Side-chain edits in a nanobody designed against a Marinobacter Rho-binding antiterminator

The target is the Rho-binding antiterminator of Marinobacter, or possibly one domain of it, with the sequence: MSASNPSPATMSWTLQQRLQEYARAMKLAEIIYQDPNGQVCVVHGVIRDVLSRAGRDFVVLGKGQVVSADHIIMIDGERLTKE

The binder is a nanobody (VHH) that starts as: EVQLLESGGGEVQPGGSLRLSCAASGFTLSKSYMSWYRQAPGKQREWVSVITPSGSTVYAESVKGRFTISRDNAKNTLYLQMSSLRAEDTAVYYCAKINPSEDGAMTYWGQGTLVTVKP

Modelled complex:
Amino acid sequence: MSASNPSPATMSWTLQQRLQEYARAMKLAEIIYQDPNGQVCVVHGVIRDVLSRAGRDFVVLGKGQVVSADHIIMIDGERLTKE
Amino acid sequence: EVQLLESGGGEVQPGGSLRLSCAASGFTLSKSYMSWYRQAPGKQREWVSVITPSGSTVYAESVKGRFTISRDNAKNTLYLQMSSLRAEDTAVYYCAKINPSEDGAMTYWGQGTLVTVKP
């Protein structure tokens, strides 16, 4: 189980479980996210880990990139927000 | 070589509509990650929308429900249909091609087209 509960600024419990399944399976994914400067980036790679720090969730990609979950636009064609 | 040519900008009243076009050459647009950005005077360029090769679309919160990204594969052309325009939408709009990579360094940009929403 995750070591932390979601805060209002973090992803849902169900979504966190899905991402952890990606990490456990080492599944190759299409990941679209914004870097800190707002530029859209596309990575075809694995999700290595899902971390929670200071009430925020992060996704670690296969080459070590750390992306805040709230900056992820889409994984495998599915949006990470309800919109 | 990759070329992106935006057009369709102009002046419009608040609440008006415009359609921007981006003619692409040197690659197959429908197999690419394509996006629109905009840059208002004195501000950093901001992401507006993205369309994936599979056709999935996502929008920045500030334009969601008002702008629609689309493409015409036969014309190798990307579109941004803008409606319910507001003064804060005034900006130079850029078409961009995004190469998948670990850092996104291979983004190709068009020259931009100016949209002015006049009071």
């Amino acid at each position: 189980m995750s070591a932390s509960n979601p805060s209002p600024a973090t992803m849902s419990w169900t979504l966190q479980q899905r991402l952890q399944e990606y990490a456990r399976a080492m599944k190759l994914a299409e990941i679209i996210y914004q870097d800190p400067n707002g530029q859209v980036c596309v990575v075809h790679g694995v999700i290595r880990d899902v971390l929670s720090r200071a009430g925020r969730d992060f996704v670690v990609l296969g080459k070590g990139q750390v992306v805040s979950a709230d900056h992820i636009i889409m994984i495998d064609g599915e949006r990470l927000t309800k919109e | 070589e990759v070329q992106l040519l935006e057009s369709g900008g102009g002046e419009v009243q608040p609440g008006g509509s415009l359609r921007l076009s981006c003619a692409a050459s040197g690659f197959t647009l429908s197999k690419s990650y394509m996006s629109w950005y905009r840059q208002a005077p004195g501000k950093q360029r901001e992401w507006v929308s993205v369309i994936t090769p599979s056709g999935s679309t996502v929008y920045a919160e500030s334009v969601k429900g008002r702008f629609t990204i689309s493409r015409d594969n036969a014309k190798n052309t990307l579109y941004l249909q803008m409606s319910s325009l507001r003064a804060e939408d005034t900006a130079v709009y850029y078409c961009a091609k995004i190469n998948p990579s670990e850092d996104g360094a291979m983004t190709y940009w068009g020259q931009g087209t100016l949209v002015t929403v006049k009071p």

The site consists mostly of β-strands, where the target's hydrophobic Ile32, Val40, Val42, Ile73 and Met74 are accompanied by polar Glu30, Gln39, His44 and Arg79; Lys63 lies in a loop. Numbering is sequential along each chain and follows no antibody scheme. All structures and changes in binding described here are computed predictions, not measurements. The starting design serves as the first lead.

1. The first variant combines Y33S in CDR1 with V58L in CDR2. Tyr33 hydrogen-bonds to target Glu30 and His44 and lies against Ile32 and Val42, while Val58 touches target Ile73 and Met74. Predicted binding is far weaker, and the starting design is kept. No reliable pose emerges, but serine plausibly cannot span the surface covered by the aromatic ring.

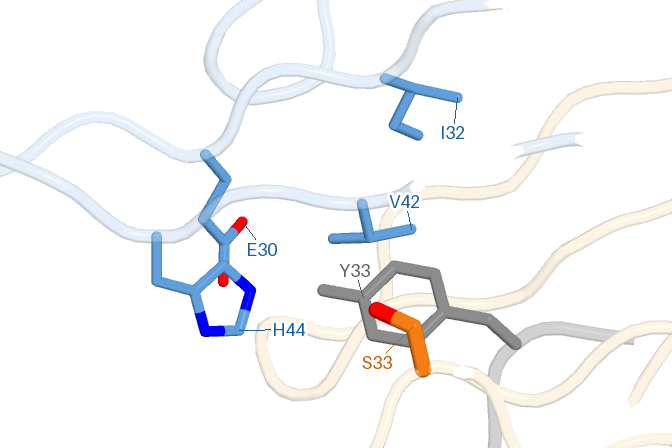
Y33S, with the old side chain in gray, the new in orange, and target Glu30, Ile32, Val42 and His44 in blue. Only one of the repeated predictions is pictured each time, with dashes for its possible hydrogen bonds; the discussion ignores those that don't recur across predictions.

2. I98Y and E102G alter CDR3, where Ile98 rests on target Val40 and Val42 and Glu102 meets target Lys63. The pair is predicted to be deleterious and is dropped. The binder cannot be placed with confidence, so crowding at the valines and the loss of an acid near the lysine are only conjectures.

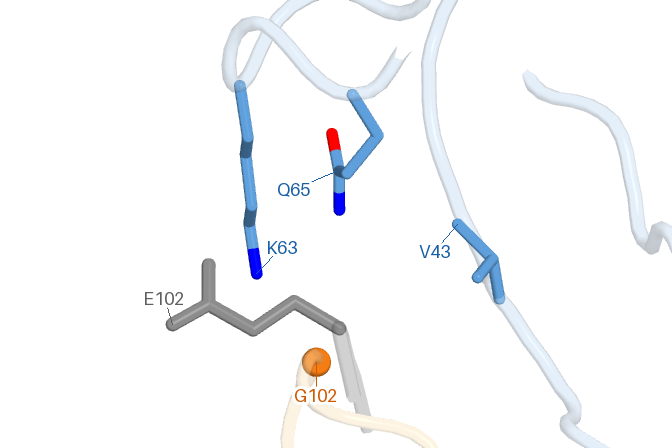
E102G beside target Val43, Lys63 and Gln65.

3. T57N and Y59E lie in CDR2. The Thr57 backbone hydrogen-bonds to target Arg79, and Tyr59 has no consistent partner. The variant is predicted to bind more tightly and becomes the current lead. Glu59 forms a salt bridge with Arg79, while Asn57 only grazes the target. Binder Thr52 and Ser56 also gain contacts with target Met74 and Gly77, respectively. Either charge pairing or the resettled loop could be responsible.

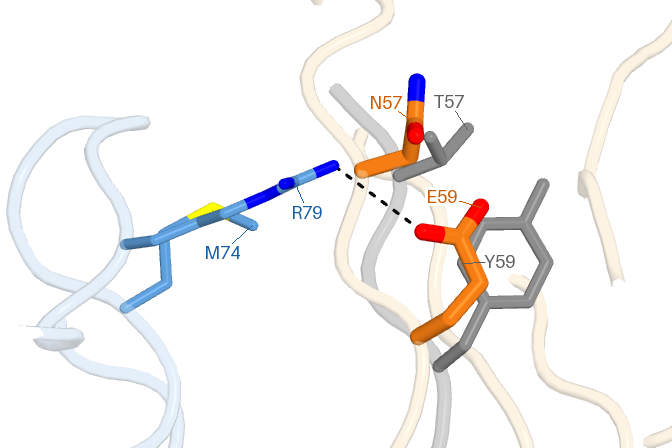
T57N and Y59E with target Met74 and Arg79.

4. A105P and M106I replace CDR3 residues that make no lasting contact with the target. The predicted effect is positive, and both edits are carried forward. Pro105 lies against target Gln39 and Cys41, binder Glu102 gains contact with target Val43, and Ile106 remains unengaged. Proline may add contact surface while stiffening the loop, although an indirect contribution from Ile106 is possible.

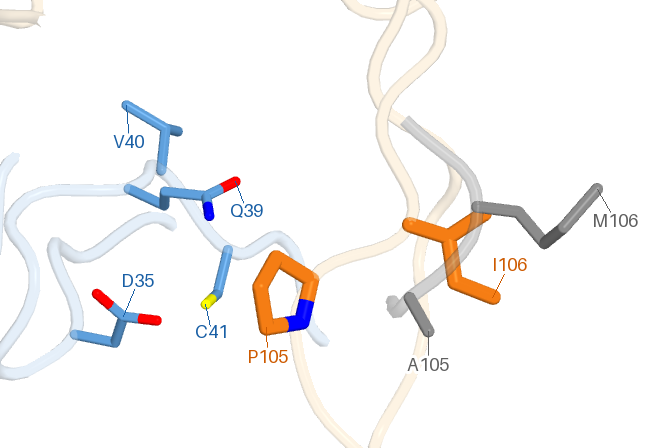
A105P and M106I near target Gln39 and Cys41, with the old binder overlaid on the new pose.

5. S101M and E102H change neighbouring residues. Ser101 shares a backbone hydrogen bond with target Val42, and Glu102 now touches target Val43 and forms a salt bridge with Lys63. This variant is predicted to bind more weakly and is set aside. Met101 keeps the backbone bond and reaches target Cys41 and Val43, but His102 only brushes Lys63, and binder Pro105 loses its contacts. These losses probably outweigh the added packing.

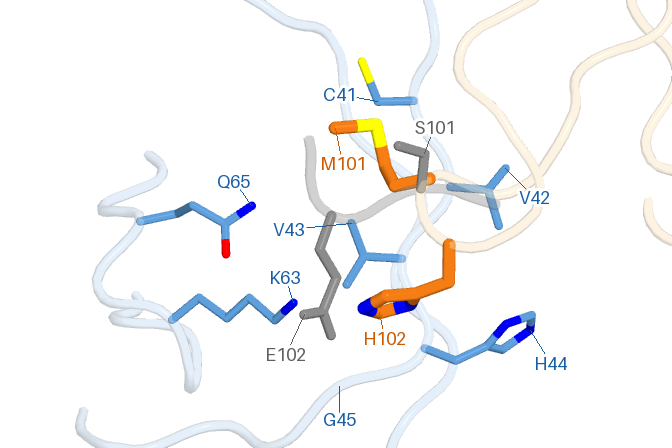
S101M and E102H with target Cys41, Val42, Val43 and Lys63.

6. T52H and P105G replace a threonine touching target Met74 and the proline on target Gln39 and Cys41. The combination is predicted to be neutral, so the current lead stands. His52 hydrogen-bonds to target Glu30 and touches Met74 and Gly77. Gly105 gives up the proline's packing, while CDR3 gains backbone bonds to target Val42 and His44. Gains and losses appear to cancel.

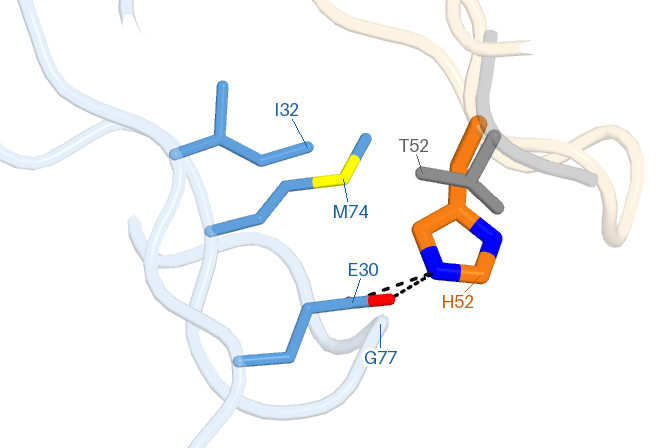
T52H among target Glu30, Ile32, Met74 and Gly77.

7. N57I and E102T affect Asn57, whose backbone bonds to target Arg79 in the current lead, and Glu102, the partner of target Lys63 and Val43. Predicted binding is weaker, and neither edit is kept. Ile57 retains the backbone bond, whereas Thr102 makes only glancing contacts. The missing salt bridge is the likelier cause.

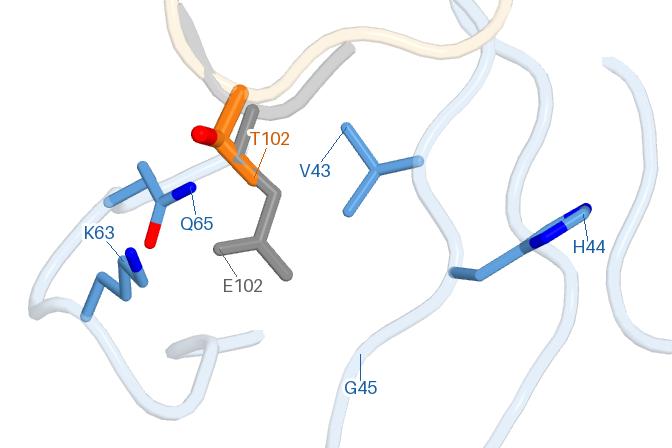
E102T near target Val43, Lys63 and Gln65.

8. I98A is paired with T107D. Ile98 covers target Val40 and Val42, and Thr107 now only skims target Gln39. The predicted effect is strongly negative, and the variant is discarded. Neither new residue holds a contact, and CDR3 shifts: Asp103 and Gly104 engage the target, but Pro100 loses its packing and Ser101 its backbone bond. Ile98 may help to seat the loop, though the added charge could also disturb it.

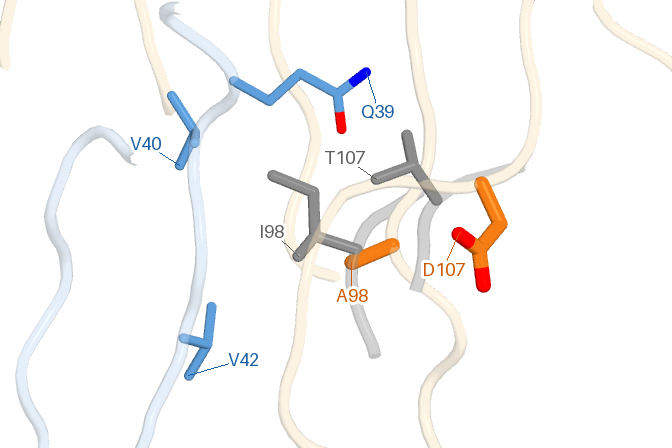
I98A and T107D with target Gln39, Val40 and Val42.

9. T52I and S56G alter CDR2 residues that both touch target Met74; Ser56 also contacts target Gly77 and bonds to its backbone. Predicted binding is essentially unchanged, and the current lead remains. Ile52 reaches target Ile32 as well as Met74, while Gly56 makes little contact. Extra hydrophobic packing may offset the lost hydrogen bond, or neither may matter much.

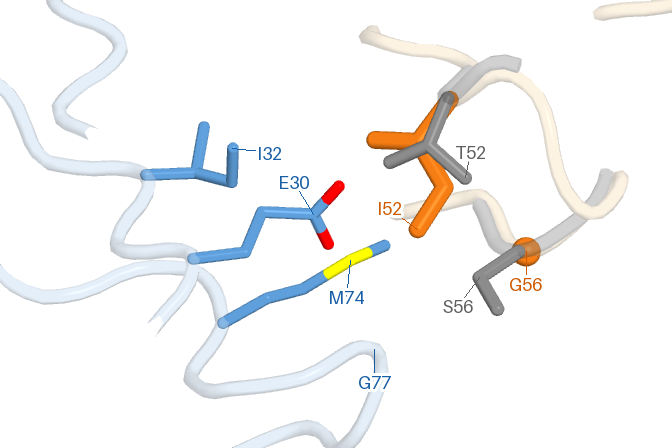
T52I and S56G beside target Ile32, Met74 and Gly77.

10. V58K and E102G replace the valine lying on target Ile73, Met74 and Arg79 and the glutamate paired with target Lys63. The edits are predicted to be deleterious and are not retained. Lys58 touches Ile73 and bonds to its backbone but loses the other contacts, and Gly102 cannot form the salt bridge. Both edits make the binder more positive near basic target residues, which is probably unfavorable.

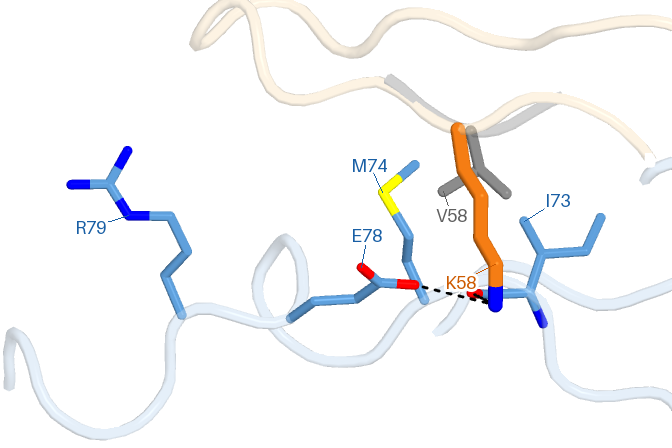
V58K with target Ile73, Met74, Glu78 and Arg79.

11. V58L and P100T change Val58, on target Ile73, Met74 and Arg79, and Pro100, on target Val42 and His44. The variant is predicted to bind far more weakly and is rejected. Leu58 keeps the same partners, but binder Thr52 and Ser56 lose Met74, and Thr100 no longer reaches His44. A larger residue may displace CDR2, while removal of the proline may loosen CDR3.

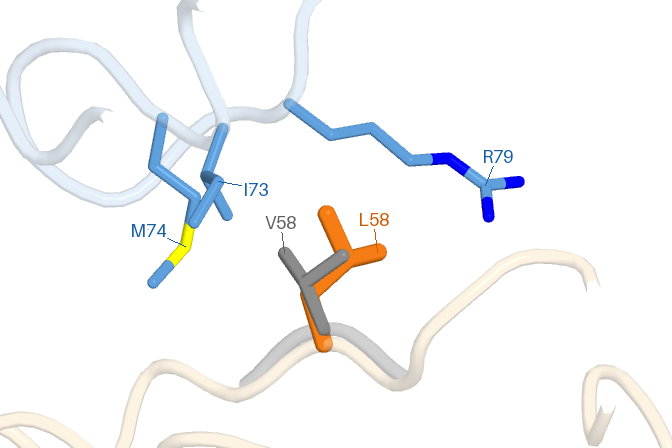
V58L against target Ile73, Met74 and Arg79.

12. N57T restores the original residue where the backbone bonds to target Arg79, and E102D shortens the acid contacting target Val43 and Lys63. The predicted effect is neutral, leaving the current lead in place. Thr57 keeps the backbone bond. Asp102 loses Val43 but preserves the salt bridge and adds a backbone hydrogen bond to target Gln65, suggesting that charge matters more here than length.

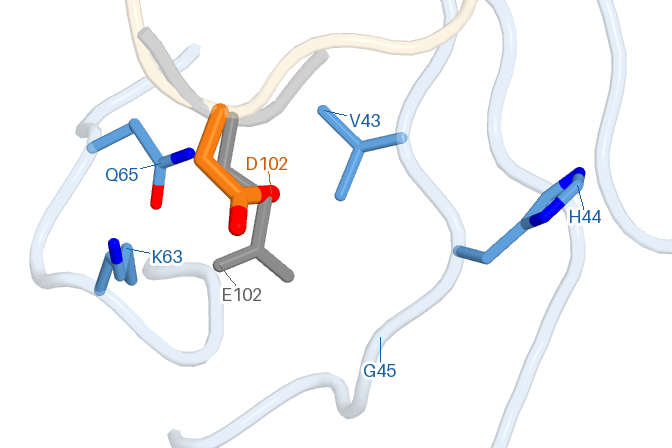
E102D beside target Val43, Lys63 and Gln65.

13. V58A and E102D shorten both the valine on target Ile73, Met74 and Arg79 and the glutamate on target Val43 and Lys63. This pair is predicted to be beneficial and enters the current lead. Ala58 keeps Met74 and Arg79, and Asp102 again engages target Lys63 and Gln65. Comparison with variant 12 hints that alanine helps, although position 57 also differs. Several packing contacts disappear, so the contacts do not readily explain the gain.

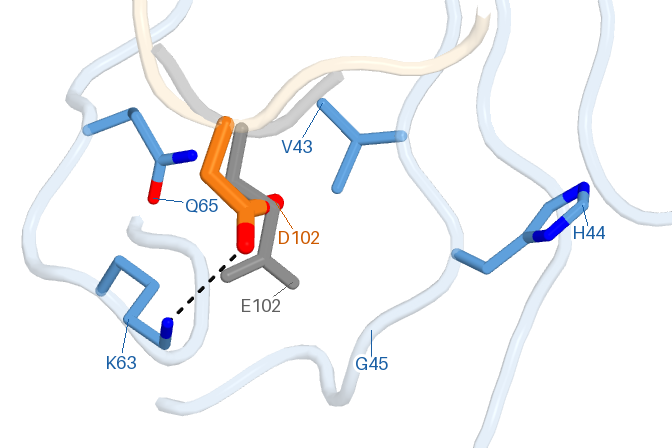
E102D with target Val43, His44, Lys63 and Gln65.

14. Y33N and P100Q replace rings that both rest on target Val42 and His44, with Tyr33 also engaging target Glu30 and Ile32. Predicted binding is much weaker, and the edits are dropped. Both new residues contact only Val42, Gln100 bonding to its backbone, and binder Ser101 loses its own bond there. The smaller or more flexible amides probably cannot reproduce the rings' fit around His44.

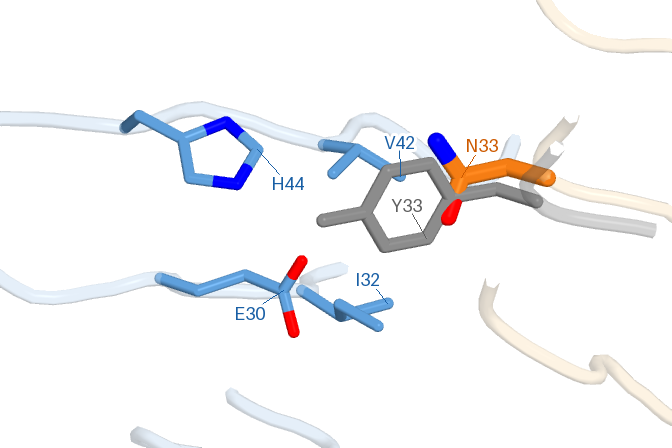
Y33N facing target Glu30, Ile32, Val42 and His44.

15. N57D and I98Y alter Asn57, now bonded to target Arg79 through both backbone and side chain, and Ile98, now touching only target Val40. The predicted effect is negative, and the current lead is retained. Asp57 gains a salt bridge with Arg79, and Tyr98 extends to target Cys41 and Val42, bonding to the latter's backbone. However, binder Tyr37 and Pro100 lose packing, which suggests that the bulky tyrosine displaces its neighbours.

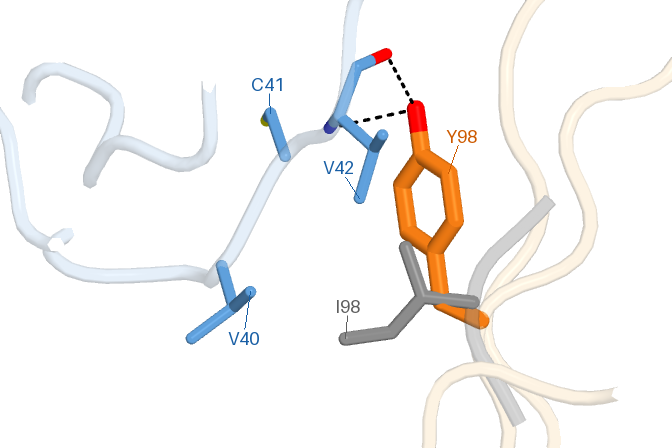
I98Y alongside target Val40, Cys41 and Val42.

16. E59Y and T107I replace the glutamate paired with target Arg79 and the threonine grazing target Gln39. The variant is predicted to bind about as tightly and is not adopted. Tyr59 makes no stable contact, while Ile107 settles on Gln39 and binder Tyr37 loses some packing. Either the new contact compensates, or the salt bridge contributes less than variant 3 might suggest.

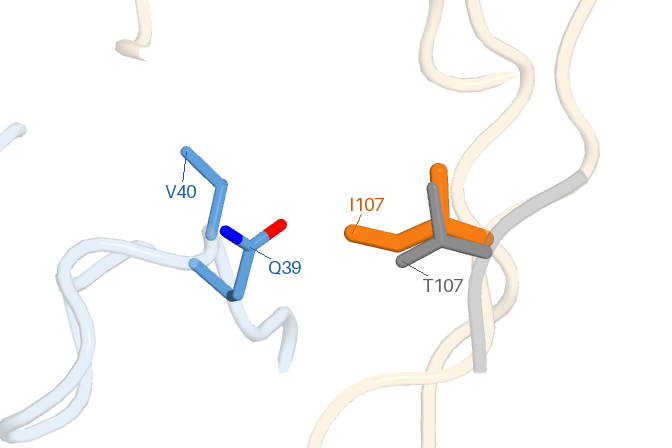
T107I next to target Gln39 and Val40.

17. E59R reverses the charge facing target Arg79, and P100L replaces the proline on target Val42 and His44. Weaker binding is predicted, so neither edit is kept. Arg59 brings a positive charge close to Arg79. Leu100 retains the proline's partners, but binder Ser101 loses its backbone bond to Val42. Repulsion and a less constrained loop are both plausible causes.

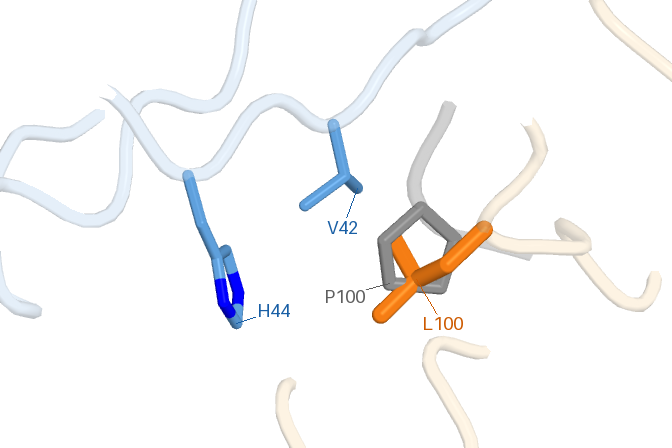
P100L with target Val42 and His44.

18. I98D and D102N change the isoleucine on target Val40 and the aspartate engaging target Lys63 and Gln65. The pair is predicted to be strongly deleterious and is discarded. Asp98 still touches Val40, but Asn102 loses both partners, and binder Tyr37, Pro100 and Pro105 each lose packing. Placing a charge against a hydrophobic surface probably compounds the loss of the salt bridge.

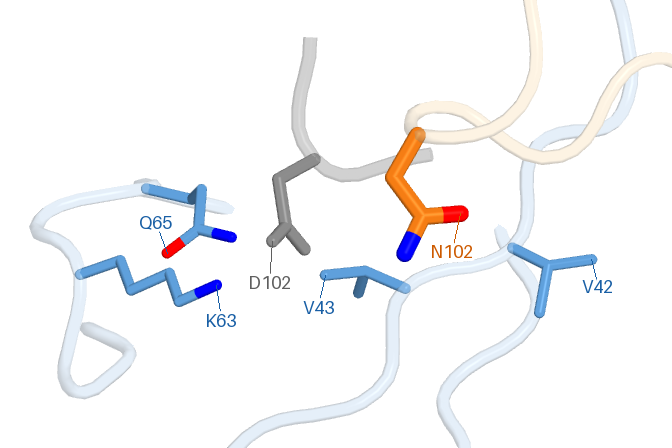
D102N near target Val42, Val43, Lys63 and Gln65.

The best design overall is variant 13, which carries T57N, V58A, Y59E, E102D, A105P and M106I. Its interface is modelled with confidence, and it is predicted to bind far more tightly than the starting design. Its sequence is: EVQLLESGGGEVQPGGSLRLSCAASGFTLSKSYMSWYRQAPGKQREWVSVITPSGSNAEAESVKGRFTISRDNAKNTLYLQMSSLRAEDTAVYYCAKINPSDDGPITYWGQGTLVTVKP

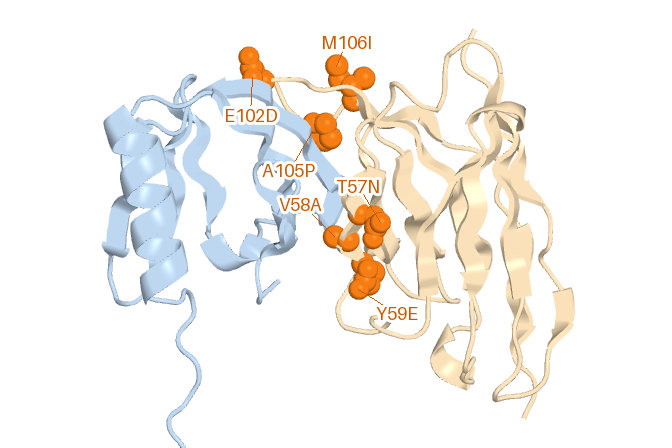
The final complex, with the target in pale blue, the binder in pale orange and side chains that differ from the start as orange spheres.

Because every variant pairs two edits, preferences at single positions remain inferences. The predictions favor a binder that covers the target strand from Val40 to His44 with an aromatic, hydrogen-bonding Tyr33, a medium-sized hydrophobic Ile98 and a rigid Pro100. Framework Tyr37 and Trp47 and the Ser101 backbone support this core, and Pro105 extends it to target Gln39 and Cys41. Around the core, they favor an acid at binder position 102 for target Lys63 and a small residue at binder position 58 against target Met74 and Arg79. Binder Asn57 and Glu59 complement Arg79 but appear replaceable, as do residues 52, 56, 105 and 107.

The predictions disfavor small polar replacements for Tyr33, removal of Pro100, and a tiny, bulky or charged residue at position 98. They also argue against enlarging residue 58, losing the acid at 102 or placing positive charge near target Arg79. Additional contacts appear to offer little when they unseat the binder's core from the target strand.